Scientist: An arginine on a helix of our target, the endoribonuclease YbeY from Bacteriovoracales, reaches across to the backbone of a 64-residue minibinder.

The target is: MEISGKYLNISVSDNSKSPWESKSVLKMLKDSLEVIEKFIYSSKTTLNKKSHPQILLDLHFCGDTRMRAINKAHRGKDKTTDVLSFPGFESLRADGVSDVYDGMIHLGDIIISRQVAQKQAREFKITVADEVIHLFVHGLLHVLGYDHEISEEEEIIMTDLENKILKDISKSRKK

The starting binder is: MTKEERKELESELQYLEIELDEAKRELENLLGDDDEDDTQEILELIKEITKIKRQIFKIIDKLQ

Structure prediction before any mutation:
């Protein structure tokens, strides 16, 4: 399934064998696209509308058992997690050497656990769609080259950006 | 670019698009399967898909 904005296309794969909040999740993603696109081009990356007018992301949903296996294989941590990111480029941050080129850009892949998102939504007393958009934004920042594990300074930067984006998404929905 | 070079790029693009579609379908199937130890295949497919997309997008840019 494709969720398309003016600049960003999100390819969503969800082979769930059981019903879940997929309709509200997809609506939240679609309703958030304009804010997400604006953020991508305002971020401290080499991306810009002139050179990169088409940006692509792959979003995958999986179950807890699969996520635990992926997290173990990818990060060496034998436990489930809520989101994993697979950046398409080594560095998109503007002050580094970039292997990005002009035209259509695949930013990377984001994988979200359905069950962890549902559990965390219940714990935080928010909708599953609200939790998934939070996890998506977190994964997007990693795809763009932000990493909260590098230093305390990077953790503050990433947290501030997450909060700003989520606040803007919330504001755009209430209009 | 010559007409022959353009035709070769367009032919390569067509084959890469088929490869991409097949790899994406396989990845979706593997992600939907909770009980098999095929996790290394998932990681390899993500890398392969990223590589194929990069090749496709470079060709599209050359054809403009």

How do they meet?

Colleague: All structures and binding changes here are computed predictions, not measurements. That arginine, R66, hydrogen-bonds to the binder around the loop joining its two helices. The first helix touches the target's strand residues S13 and H60, while the second runs from target I70 past F86 to M104.

Scientist: What does E to S at position 28 of the binder do?

Colleague: It is expected to help, and becomes the baseline. Glutamate rests against target S13, whereas the shorter serine hydrogen-bonds to it, plausibly a better match for that small polar neighbor.

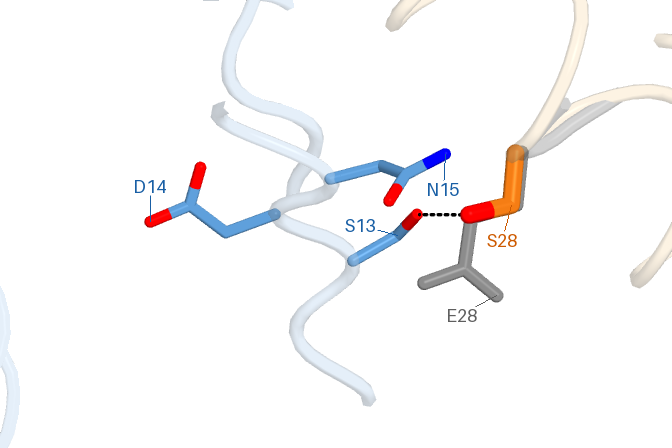
E to S at position 28, with the old side chain gray, the new one orange, and target S13, D14 and N15 blue. The close-ups each come from a single predicted structure, whose polar contacts are dashed; the text follows the consensus of the predictions, so the two can differ.

Scientist: How about N to L at position 29, L to V at 31, F to Y at 57 and I to V at 60?

Colleague: That design is far less likely to bind, by the model. In the baseline, binder L31 meets target H60, and binder F57 and I60 share target M104. The variant cannot be placed reliably, and this design alone singles out no edit.

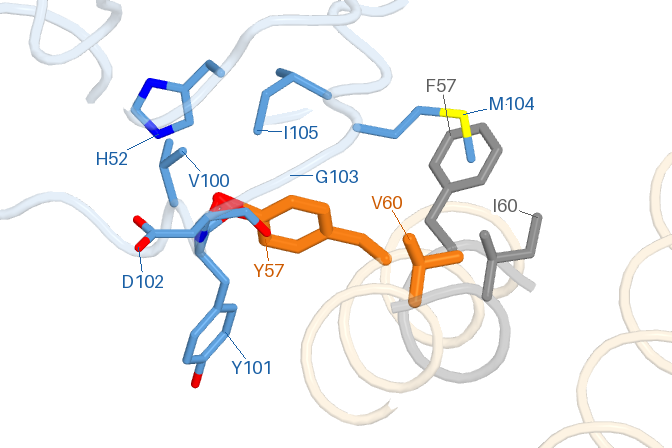
F to Y at position 57 and I to V at 60, near target Y101, M104 and I105.

Scientist: And L to N at position 30, D to E at 34, D to Y at 35 and L to T at 43?

Colleague: Together they are computed to be very unfavorable. Threonine only grazes target A73, H74 and F86, where leucine sits snugly, and binder D33 and T39 lose hydrogen bonds to target R66. These losses may outweigh new polar contacts elsewhere.

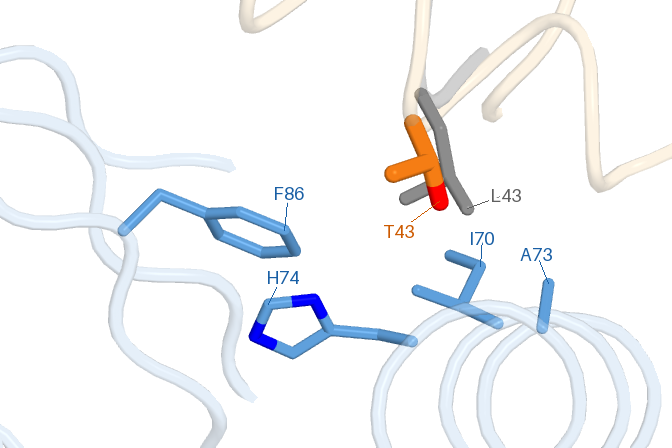
L to T at position 43, beside target I70, A73, H74 and F86.

Scientist: What about I to M at position 60?

Colleague: The design is predicted to bind more weakly. Both side chains touch target M104, but other contacts shift, and binder S28 loses its bond to target S13. The local contact doesn't explain the result.

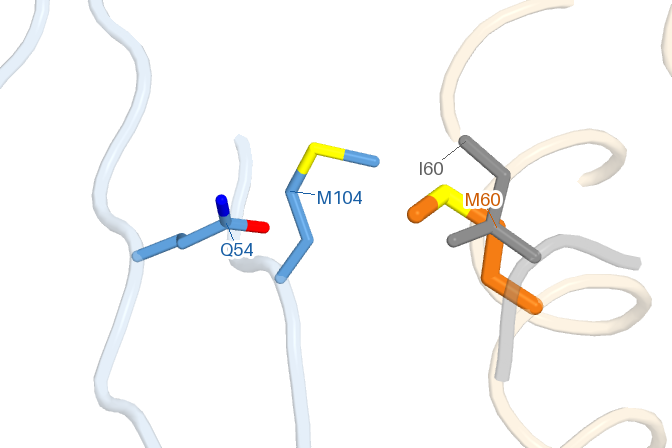
I to M at position 60, with target Q54 and M104.

Scientist: In the first helix, L to H at position 27?

Colleague: That is expected to hurt badly. Leucine lies against target H60, and histidine leaves no dependable arrangement, suggesting this spot prefers a nonpolar partner.

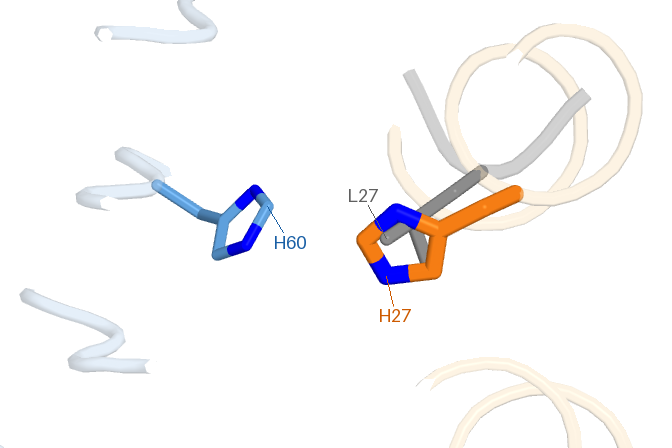
L to H at position 27, beside target H60.

Scientist: And L to V at position 31 alone?

Colleague: It is predicted to be very harmful. The binder's placement becomes uncertain. Valine may be too short to reach target H60 as leucine does, and it suits helices less well.

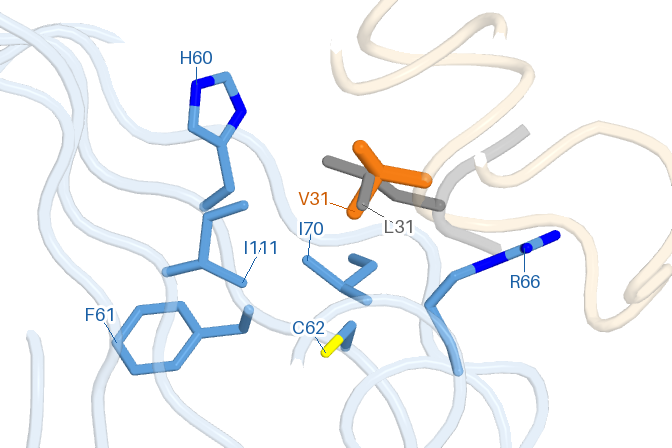
L to V at position 31, near target H60, R66 and I70.

Scientist: Suppose we combine L to E at position 27, L to A at 30, D to L at 38 and T to H at 50?

Colleague: By the model, binding is much less likely. The edits replace the leucine against target H60 and the threonine against target H106, but no trustworthy complex emerges to show which matters.

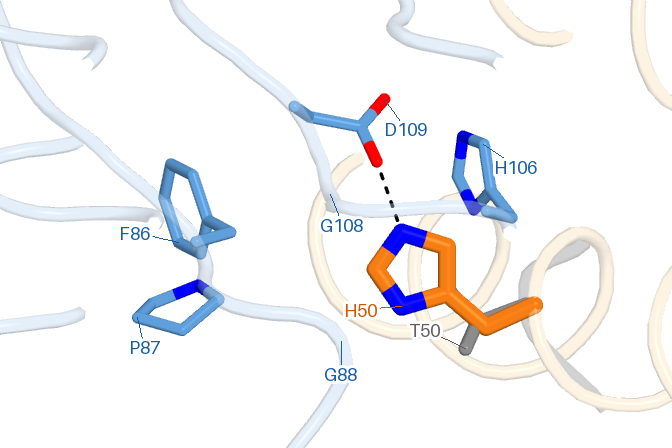
T to H at position 50, near target F86, H106 and D109.

Scientist: What does F to Y at position 57 do by itself?

Colleague: It is computed to be strongly unfavorable. The ring keeps target Y101, M104 and H106 but loses L56 and I105. Perhaps the added hydroxyl fits poorly in this largely hydrophobic patch.

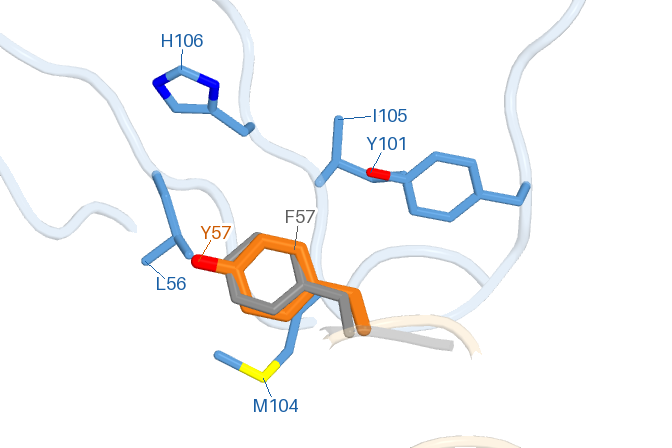
F to Y at position 57, among target L56, Y101, M104, I105 and H106.

Scientist: Then S to A at position 28, N to D at 29, D to M at 38 and F to A at 57?

Colleague: Predicted binding is about unchanged, and the baseline stays. Alanine gives up most of the ring's packing, while binder K24 and K53 gain salt bridges to target D58 and D109, respectively, possibly compensating.

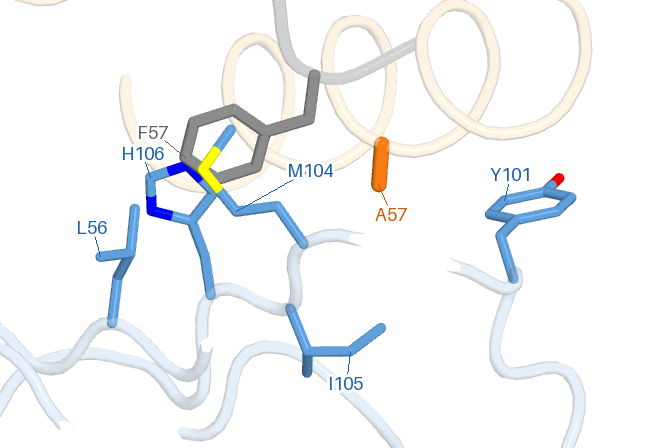
F to A at position 57, facing target L56, Y101 and M104.

Scientist: How about D to T at position 35, E to K at 36, L to Y at 43 and R to K at 54?

Colleague: Much weaker binding is predicted. In the baseline, binder L43 nestles against target F86, and binder R54 pairs with target D99. Crowding from tyrosine is conceivable, but the new complex is too uncertain to tell.

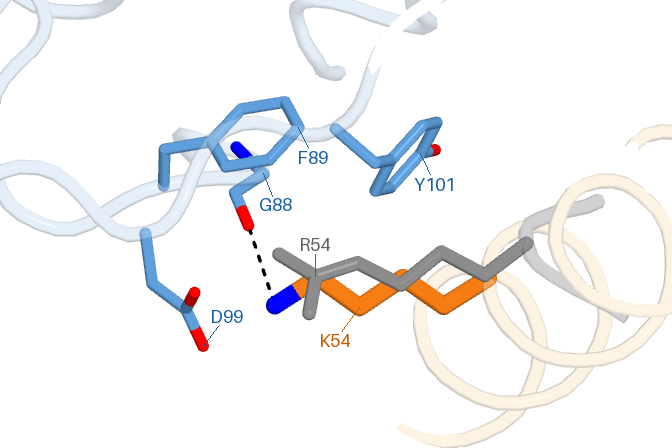
R to K at position 54, with target G88, F89, D99 and Y101.

Scientist: Early in the second helix, T to F at position 39?

Colleague: This is expected to hurt greatly. Threonine hydrogen-bonds to target R66 and tucks against A69 and I70. Phenylalanine lacks the hydroxyl and may be too bulky, and the model finds no convincing fit.

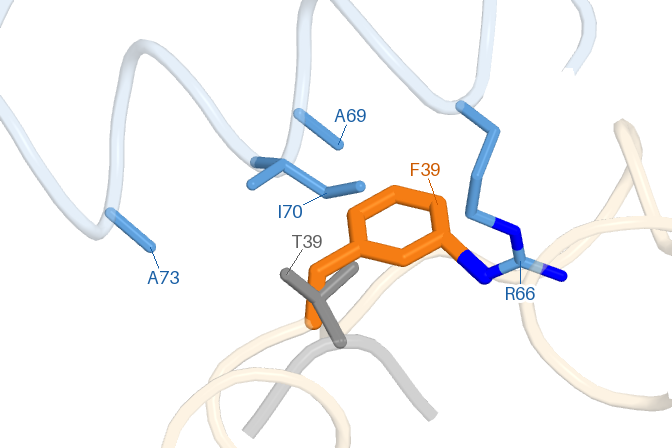
T to F at position 39, near target R66, A69, I70 and A73.

Scientist: In the loop, E to T at position 36?

Colleague: The design is predicted to bind more tightly and becomes the baseline. Glutamate merely brushes the target helix, while threonine settles against its T65 and A69, probably because a compact side chain fits closer.

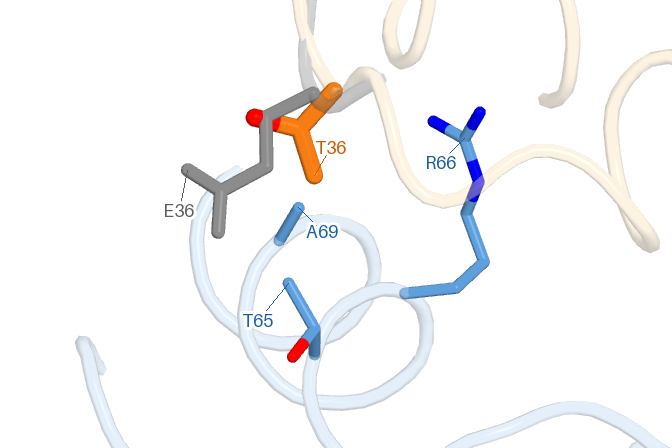
E to T at position 36, beside target T65, R66 and A69.

Scientist: What about N to Q at position 29, G to D at 32, I to V at 46 and I to N at 49?

Colleague: The set is computed to be unfavorable. The aspartate gains a salt bridge to target R114, and valine retains target F86 and D109, but binder T36 and T50 slip from target T65 and H106. No single cause is clear.

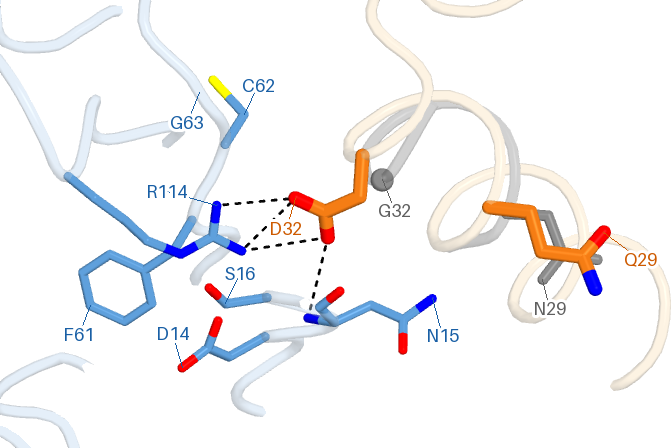
G to D at position 32 and N to Q at 29, near target N15 and R114.

Scientist: And L to D at position 31?

Colleague: The model makes binding far less likely, with no reliable placement. Burying a charge where leucine covers target H60 is probably costly, though the valine result suggests shape matters too.

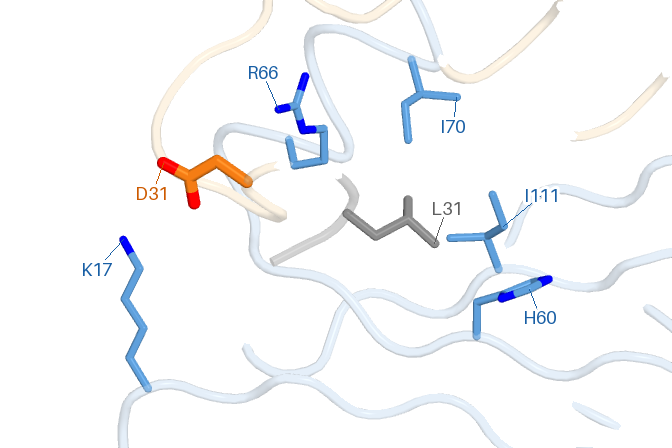
L to D at position 31, laid onto the earlier design's pose near target H60, R66 and I70.

Scientist: What of L to Q at position 43?

Colleague: It is predicted to be severely harmful. No clear binding arrangement remains, so the target surface formed by A73, H74 and F86 seems to favor leucine's hydrocarbon over a polar amide.

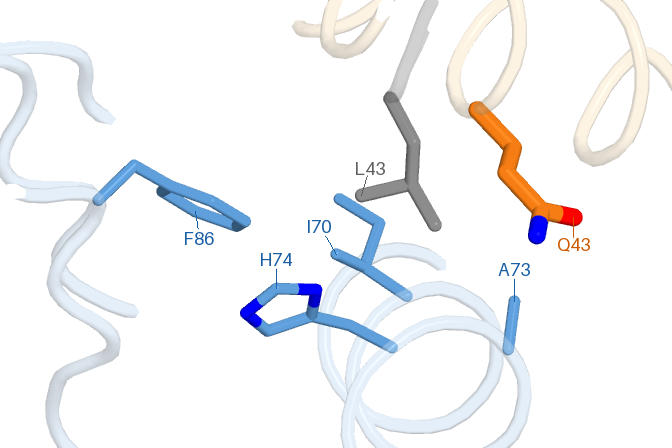
L to Q at position 43, with target I70, A73, H74 and F86.

Scientist: At the first helix's end, G to R at position 32?

Colleague: That is expected to hurt. Arginine adds contact with target N15 and K17, which glycine hardly reaches, but binder T36 loses target T65. Repulsion from the target lysine may contribute.

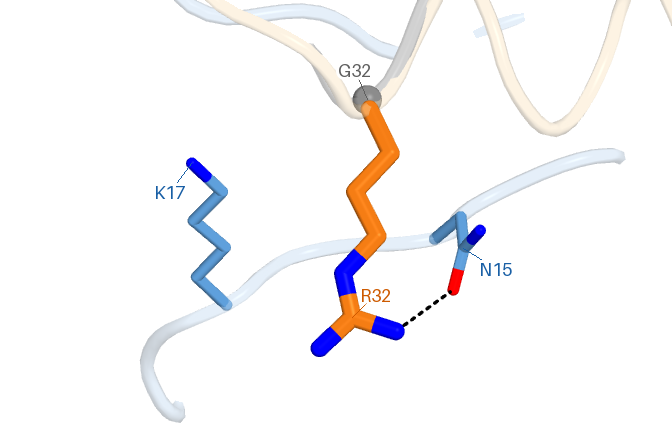
G to R at position 32, beside target N15 and K17.

Scientist: And K to Y at position 53?

Colleague: It is computed to be favorable, and joins the baseline. Lysine's salt bridge to target D58 becomes a hydrogen bond, and the ring lies against both D58 and H106. Broader packing may repay the lost charge pairing.

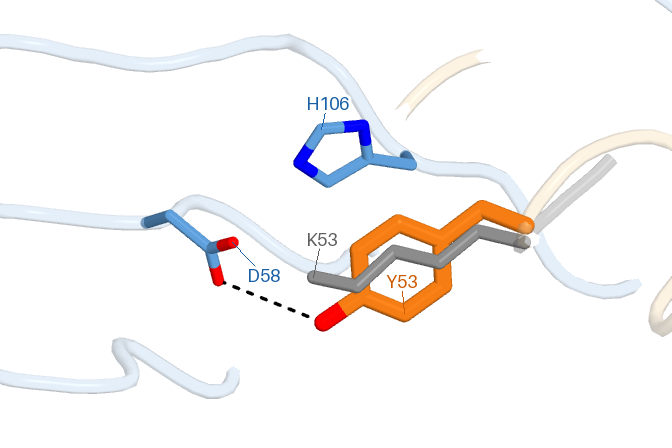
K to Y at position 53, with target D58 and H106.

Scientist: How about D to I at position 33, D to E at 37, F to A at 57 and D to S at 61?

Colleague: This design is more likely to bind, by the model, and is kept. Binder E37 gains a backbone hydrogen bond to target R66, though T39 loses its bond, and binder D34 engages target G63 and T65. Alanine touches target Y101 and M104, giving up L56, I105 and H106. The credit cannot be divided among the edits.

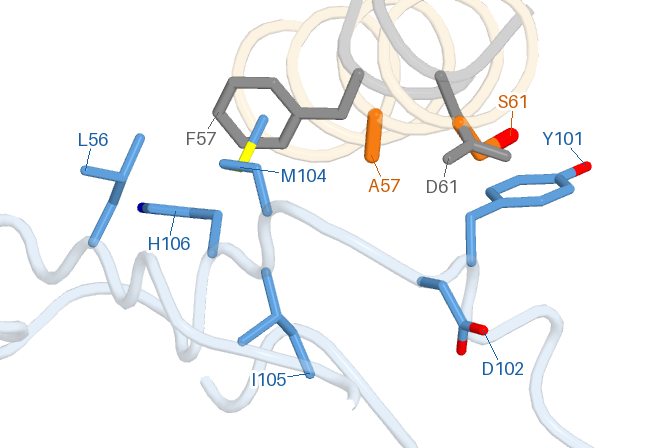
F to A at position 57 and D to S at 61, near target Y101, D102 and M104.

Scientist: Which design is best overall?

Colleague: That one, predicted to bind far more tightly than the start. It carries S28, I33, T36, E37, Y53, A57 and S61: MTKEERKELESELQYLEIELDEAKRELSNLLGIDDTEDTQEILELIKEITKIYRQIAKIISKLQ

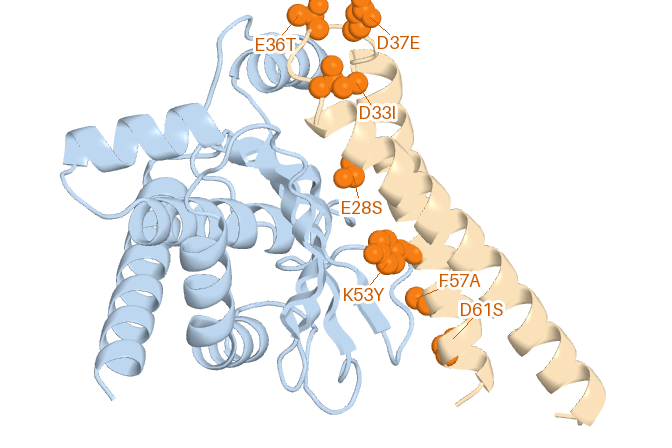
The final complex, with the target pale blue, the binder pale orange and side chains differing from the start as orange spheres.

Scientist: So what does this target want from a binder?

Colleague: The predictions favor leucines at binder positions 27 and 31 against target H60, and at 43 against target A73, H74 and F86, with a loop offering its backbone to target R66. They favor small hydroxyl-bearing side chains at binder positions 28, 36 and 39, and tyrosine at 53 beside target D58 and H106. Binder position 57 accepts phenylalanine or, at least alongside other edits, alanine. They argue against tyrosine there, shorter or polar replacements for those leucines, phenylalanine at 39, arginine at 32 and methionine at 60.